The target was the chemotaxis protein CheW from Cyanophyceae, with the sequence: MPDTMANVVPDVVRDRVRDPLHAAGEGSTPVLFLLFAVGDAYYAIESASVVEVIPRVSLRAVRNFPTYVSGLFNYRSTIVPVIDLCQFIEQRPSGSNLSTRIIMVSHRGPDGSGRIFGLLAERVTDTLMKAPASFSDSALQANSKPYLGGVALDERGLIQVIHLDVLLRHASAGVPSETLSLATP

The starting design was a 69-residue minibinder, with the sequence: MKLILKLDREDPGYRQFRKRTGKREIRINQYDDGFFFVKVNQAFFVKDRERAEKLLRKIFGDDVELELR

Modelled complex:
């Protein structure tokens, strides 16, 4: 396989065999992350899961859903639930600043169906290229919040990875299956 | 060389532009607050047009000019 420089450069640039001695892992290859905040803490999700970023929109409130489900809205003819990440992670609602945005993400459910979710998050302002190996595991948080991954130091402070598939599996457990079926494009 | 993307949809707070390049699709959202979303293979979110243009020049070449119609 040709060596690839696809992290910043498009796939039209050659797709080459990775260095054969690189068999130890993909953790040294930089990966693109979308950054956001909850309070003073920064978090990152892999950009590959991101469909797009949109401004905060009006949501239809839902009864008997978990408090971290801010509501539903019609996204490109698909009814999708929006997870308030500030509520989910820190048990407080997201603020109303202009940089509070909805990150539209794709997620494969347990039945193999593709699903679209909105993630409401604060200070959605930047993208970061980091090697996954540059994040150190946080043993103290792994048992209580399994969707949190490693931590890296950045000029903004600490940035913690979110394992999005794990987060969405946990968050969607409280969402009725009928609603989850609607979130399939 | 001009990289021309055409308006695909307009929503409150932002507009989405598209161009198909062979097997690939380029999408750019231009937001009212000046931010840009750029997706070629991976999605980038950058604070202004200058950064979006610099990214596109790294991807497509230094002589690229971005045009949103």
């Amino acid at each position: 396989m040709p060596d690839t420089m696809a992290n910043v450069v498009p796939d039209v640039v050659r797709d080459r065999v990775r260095d054969p001695l690189h068999a130890a892992g993909e953790g040294s290859t930089p990966v693109l992350f979308l950054l956001f905040a909850v309070g003073d803490a920064y978090y990152a999700i892999e950009s590959a899961s991101v469909v797009e970023v949109i401004p905060r929109v009006s949501l239809r409130a839902v009864r008997n859903f978990p408090t971290y489900v801010s509501g539903l809205f019609n996204y490109r003819s698909t009814i999708v639930p929006v997870i308030d990440l500030c509520q989910f992670i820190e048990q407080r609602p997201s603020g109303s600043n202009l940089s509070t945005r909805i990150i539209m993400v794709s997620h494969r459910g347990p039945d193999g169906s593709g699903r679209i979710f909105g993630l409401l998050a604060e200070r959605v302002t930047d993208t970061l290229m980091k090697a996954p190996a540059s994040f150190s595991d946080s043993a103290l948080q792994a048992n209580s919040k399994p969707y949190l991954g490693g931590v890296a130091l950045d000029e903004r402070g600490l940035i913690q990875v979110i394992h999005l598939d794990v987060l969405l599996r946990h968050a969607s457990a409280g969402v009725p299956s009928e609603t989850l079926s609607l979130a399939t494009p | 060389m001009k990289l021309i993307l055409k308006l695909d949809r307009e929503d409150p707070g932002y507009r989405q532009f598209r161009k198909r390049t062979g097997k690939r699709e380029i999408r750019i959202n231009q937001y009212d607050d000046g931010f840009f979303f750029v997706k070629v293979n991976q999605a980038f979110f950058v604070k202004d047009r200058e950064r979006a243009e610099k990214l596109l020049r790294k991807i497509f070449g230094d002589d690229v000019e971005l045009e949103l119609r």

The site on CheW comprised Ser47, Ala48, the mostly nonpolar stretch from Val50 to Pro55 (interrupted by Glu52) and the segment from Val124 to Thr127, together with Leu32, Leu34, Val57, Leu98, Ser99 and Arg101. All structures, and all gains, losses and neutral effects, were computed rather than measured. Each step was compared with the parent sequence, meaning the best design up to that point.

In step 1, Lys19Tyr was predicted to improve binding and was kept. The starting design could not be placed reliably on CheW, whereas the variant could. Binder Tyr19, in strand 2, made no consistent target contact, so direct interactions did not explain the gain.

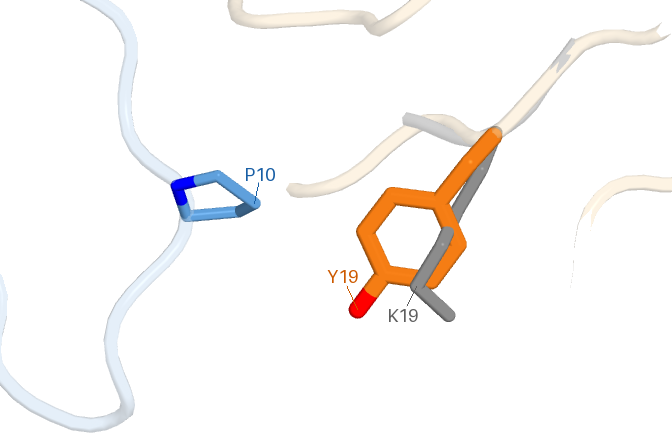
Lys19Tyr and target Pro10, with the earlier binder superposed on the new pose (old side chain gray, new side chain orange, target residues blue). Each close-up shows one of several predicted models, with close polar atoms joined by dashes; the text follows the consensus of the predictions, so the two can differ.

In step 2, Tyr14Met+Val38Lys+Phe45Met was predicted to improve binding and was carried forward. In a shifted pose, binder Met14 still lay against target Ile54 and Pro55 but lacked the tyrosine's hydrogen bonds to Glu52 and Arg76. Unlike the shorter valine, binder Lys38 reached target Val50 and Val51, hydrogen-bonding to the Val50 backbone. Flexible Met45 retained the phenylalanine's contacts, including target Leu34, Val53 and the Thr127 backbone, and added Asp126. This step did not separate the individual contributions.

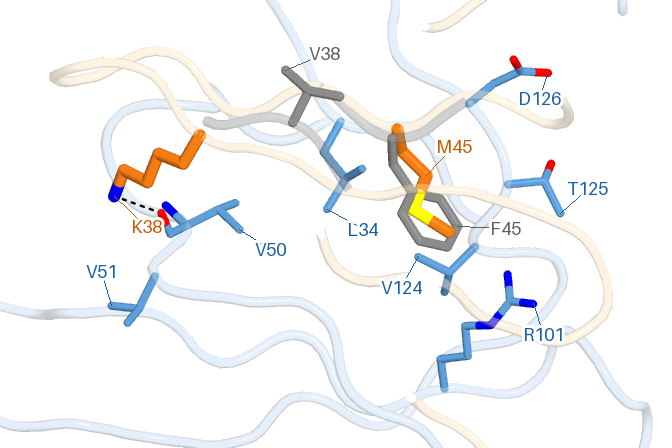
Phe45Met and Val38Lys with target Leu34, Val50, Val51, Arg101 and Val124 to Asp126.

Step 3, Phe36Leu, was predicted to impair binding severely. Binder Phe36, in strand 4, had rested on target Val50, Glu52 and Val53, and the variant had no reliable placement. Leucine probably could not cover this surface as the broad aromatic ring did.

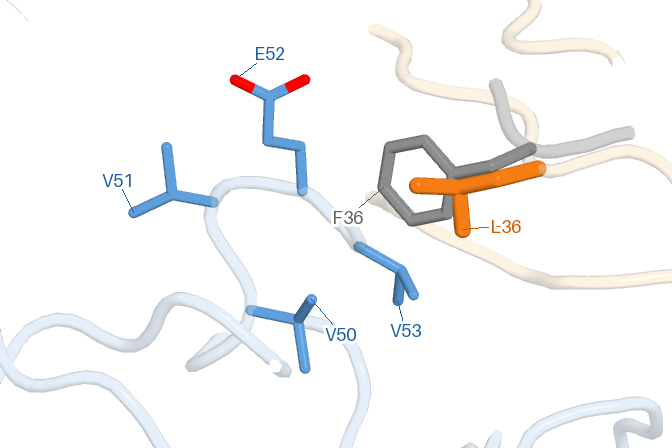
Phe36Leu with target Val50 to Val53.

Asp11Ile, in step 4, was predicted to improve binding and entered the parent sequence. The strand 1 aspartate had made no lasting contact, whereas isoleucine met target Pro55, whose nonpolar ring plausibly suited it better. The pose shifted, and binder Met45 lost contact with target Arg101.

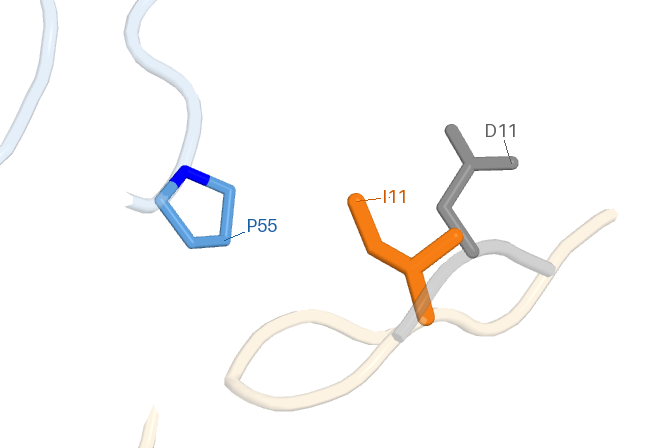
Asp11Ile with target Pro55.

Step 5, the reversion Lys38Val, was predicted to impair binding. Valine lost the strand 4 lysine's hydrogen bond and packing at target Val50 and Val51. The binder also moved, drawing its Ile11 away from target Pro55 and its Phe36 away from Val50 and Glu52. This suggested that lysine helped to set the pose.

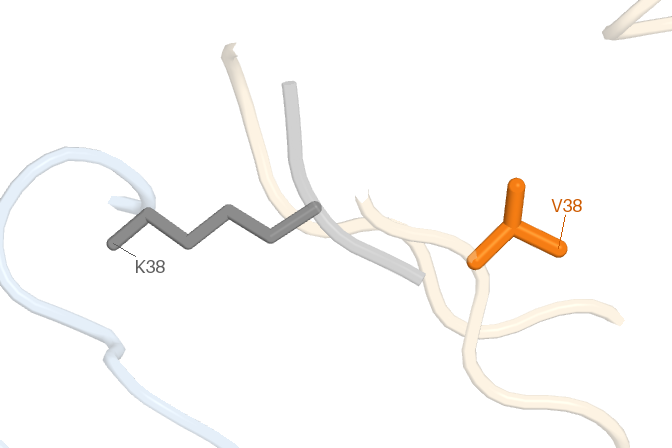
Lys38Val, with the earlier binder superposed on the new pose.

In step 6, Gln42Lys left predicted binding essentially unchanged and was not kept. The strand 5 glutamine had only grazed target Leu32, Ser47 and Met129. Lysine settled against target Pro10 and Leu32, while binder Lys47 lost its salt bridge to target Asp126.

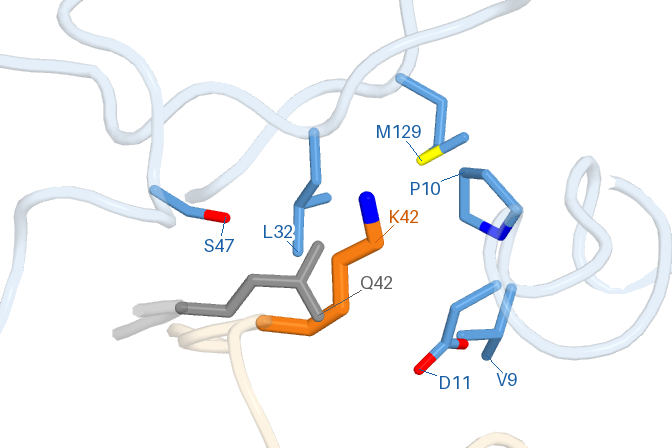
Gln42Lys with target Val9 to Asp11, Leu32, Ser47 and Met129.

Step 7 introduced Tyr31Phe+Lys58Ala+Val64Ala, which was predicted to impair binding. Lacking the hydroxyl, binder Phe31 in strand 3 lost a hydrogen bond to the target Val53 backbone, although it gained contact with Ile54 and Pro55. That loss was a plausible cause, but the other substitutions, both outside the interface, might have affected the fold.

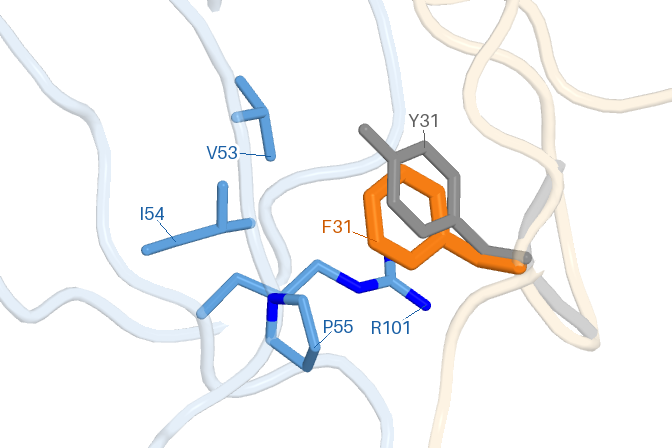
Tyr31Phe with target Val53, Ile54, Pro55 and Arg101.

Asn29Gln+Asp33Glu+Lys47Arg, in step 8, was predicted to impair binding greatly and gave no dependable pose. Binder Asn29 had hydrogen-bonded to target Glu52 and the Val53 backbone, while binder loop residues Asp33 and Lys47 had formed salt bridges with target Arg101 and Asp126, respectively. Each substitution preserved polarity or charge but added length, suggesting that at least one position required precise geometry.

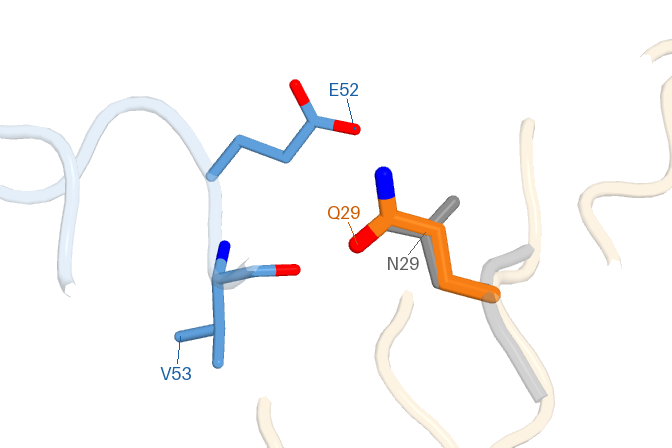
Asn29Gln with target Glu52 and Val53, the variant superposed on the parent pose.

In step 9, Gln42Phe was predicted to impair binding sharply. The variant could not be positioned with confidence, which the glutamine's marginal contacts did not explain. A rigid ring may have fitted poorly at this edge of the interface, where flexible lysine had been tolerated.

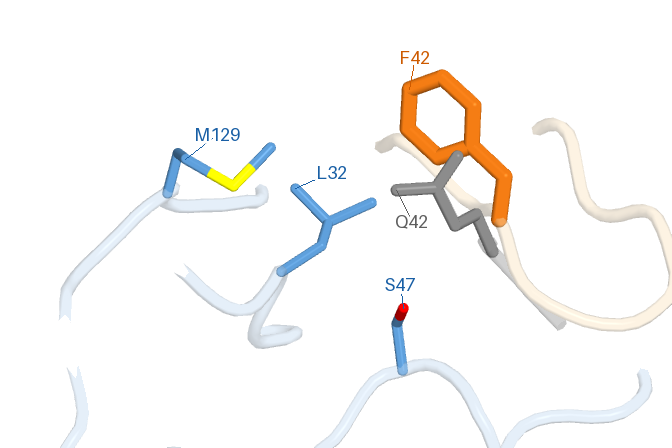
Gln42Phe with target Leu32, Ser47 and Met129, the variant superposed on the parent pose.

Step 10, Gly34Ala+Gln42Lys+Lys54Glu, was predicted to improve binding and became the parent sequence. Binder Ala34, in strand 4, gained a contact with target Thr125, as did binder Lys47, which again lost its salt bridge. Binder Lys42 only brushed the target, and helical position 54 remained out of contact. Because Gln42Lys alone had been neutral, the added methyl group at position 34 was a plausible but unproven contributor.

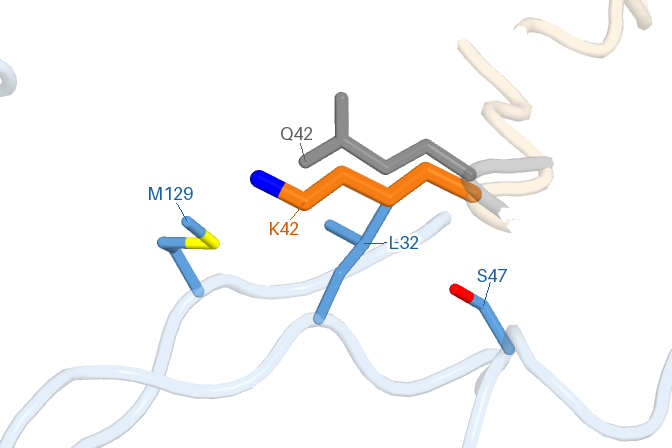
Gln42Lys with target Leu32, Ser47 and Met129.

In step 11, Tyr31Phe+Phe44Ala+Arg49His was predicted to impair binding strongly. Binder position 31 again lost its hydrogen bond, and Ala44 in strand 5 touched target Thr127 instead of covering Leu32 as the ring had. Either loss could have mattered. Binder position 49, in the helix, engaged the target in neither form.

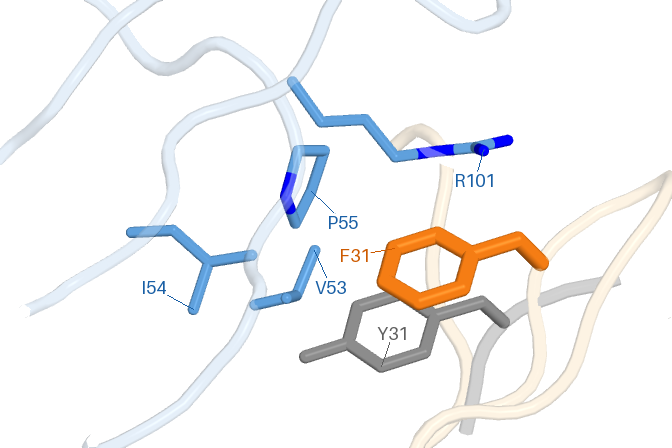
Tyr31Phe with target Val53, Ile54, Pro55 and Arg101.

Arg20Val+Gln30Val+Asn41Lys, in step 12, was predicted to impair binding severely. Binder loop residue Asn41 had skimmed target Ser47 and Ala48, which lysine did not, and strand positions 20 and 30 had no persistent contacts before or after. These small differences did not account for so large an effect.

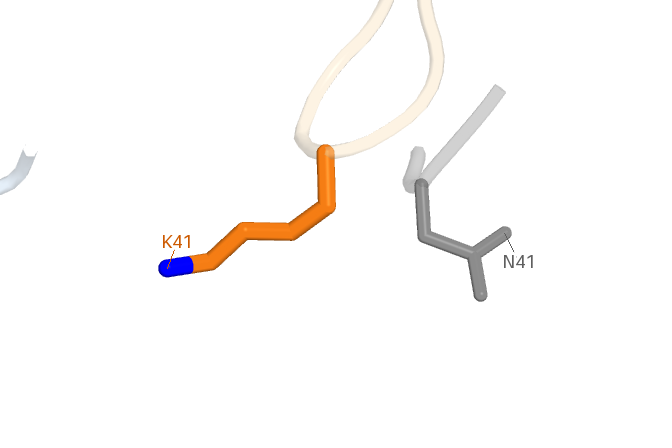
Asn41Lys, with the earlier binder superposed on the new pose.

Step 13 tested Met14Trp+Tyr31Phe+Lys47Glu, which was predicted to impair binding greatly. Binder Trp14 stayed on target Pro55, but Phe31 lacked the hydrogen bond, and Glu47 left target Thr125 and Asp126, possibly repelled by the aspartate. The pose shifted, and binder Ala43 lost its hydrogen bond to target Ser47. No single substitution could be held responsible.

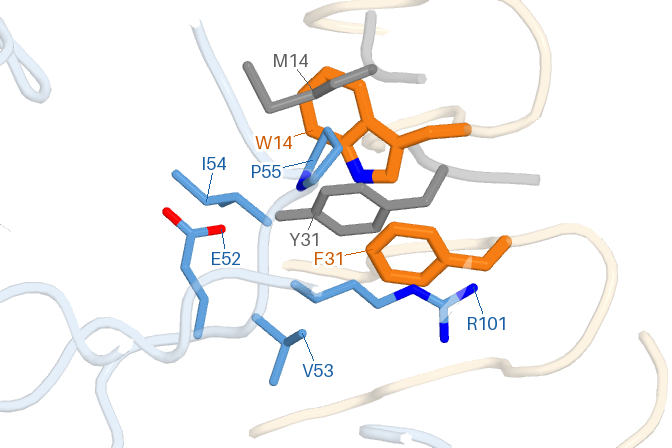
Tyr31Phe and Met14Trp with target Glu52 to Pro55 and Arg101.

In step 14, Lys42Arg was predicted to be neutral for binding and was not retained. Like lysine, arginine made only glancing contacts around target Leu32 and Ser47. A new backbone hydrogen bond between binder Asn41 and target Ala48 brought no evident benefit.

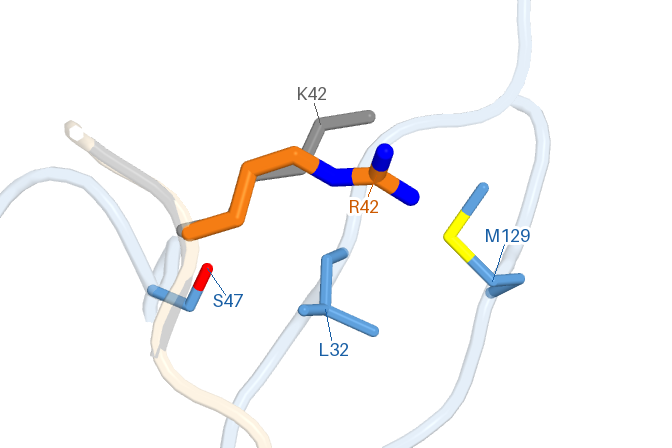
Lys42Arg with target Leu32, Ser47 and Met129.

Ala43Phe, in step 15, was predicted to impair binding drastically, leaving no credible pose. Binder Ala43, in strand 5, had sat against target Val50 with its backbone hydrogen-bonded to target Ser47. So close an approach probably left no room for a ring.

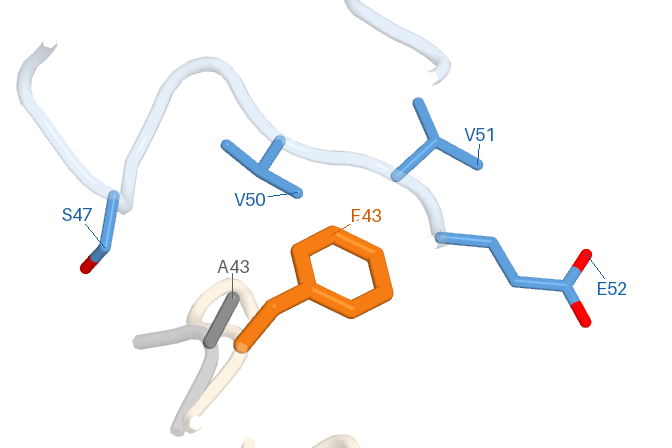
Ala43Phe with target Ser47 and Val50 to Glu52, the variant superposed on the parent pose.

In step 16, Lys38Leu was predicted to impair binding strongly. Leucine scarcely reached target Val50 and Val51 and could not hydrogen-bond to the Val50 backbone, while binder Arg9 came near the like-charged target Arg76. Together with the valine result, this suggested a need for a long hydrogen-bond donor.

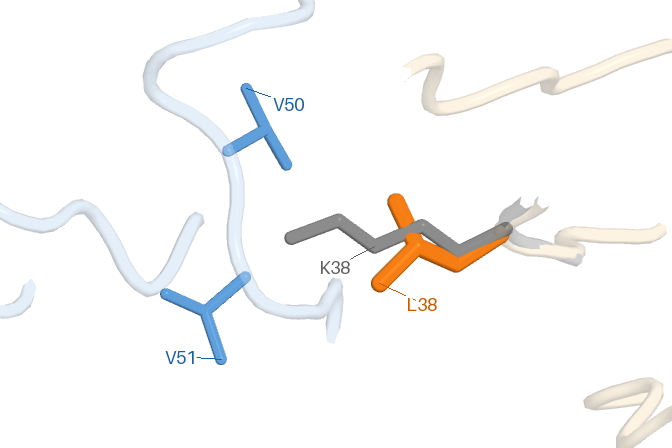
Lys38Leu with target Val50 and Val51.

The best design was that of step 10, carrying Asp11Ile+Tyr14Met+Lys19Tyr+Gly34Ala+Val38Lys+Gln42Lys+Phe45Met+Lys54Glu. Its interface was modelled with confidence, and it was predicted to bind far better than the starting design. Its sequence was: MKLILKLDREIPGMRQFRYRTGKREIRINQYDDAFFFKKVNKAFMVKDRERAEELLRKIFGDDVELELR

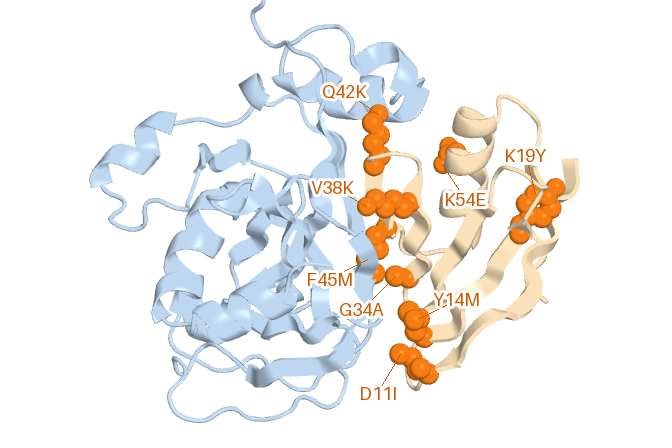
The final complex, with the target pale blue, the binder pale orange and side chains that differ from the start as orange spheres.

Overall, the predictions favored a binder that covered CheW's nonpolar surface while hydrogen-bonding to its exposed backbone. Packing came from aromatic Phe36 on target Val50 and Val53, small Ala43 on Val50, Phe44 on Leu32, and flexible Met45 among Leu34, Val53 and Val124, with its backbone paired to Thr127. The binder's nonpolar Ile11 and Met14 covered target Pro55, and its Ala34 met Thr125. Among polar contacts, that from binder Lys38 to the target Val50 backbone was best supported. Combined substitutions also argued for keeping binder Asn29 and Tyr31 at the target Val53 backbone, acidic Asp33 opposite target Arg101, and basic Lys47 beside target Asp126. Binder Tyr19 was favored without an evident contact, and position 42 accepted glutamine, lysine or arginine. The predictions disfavored leucine at binder position 36, valine or leucine at 38, phenylalanine at 42 or 43 and, less certainly, removal of the Tyr31 hydroxyl.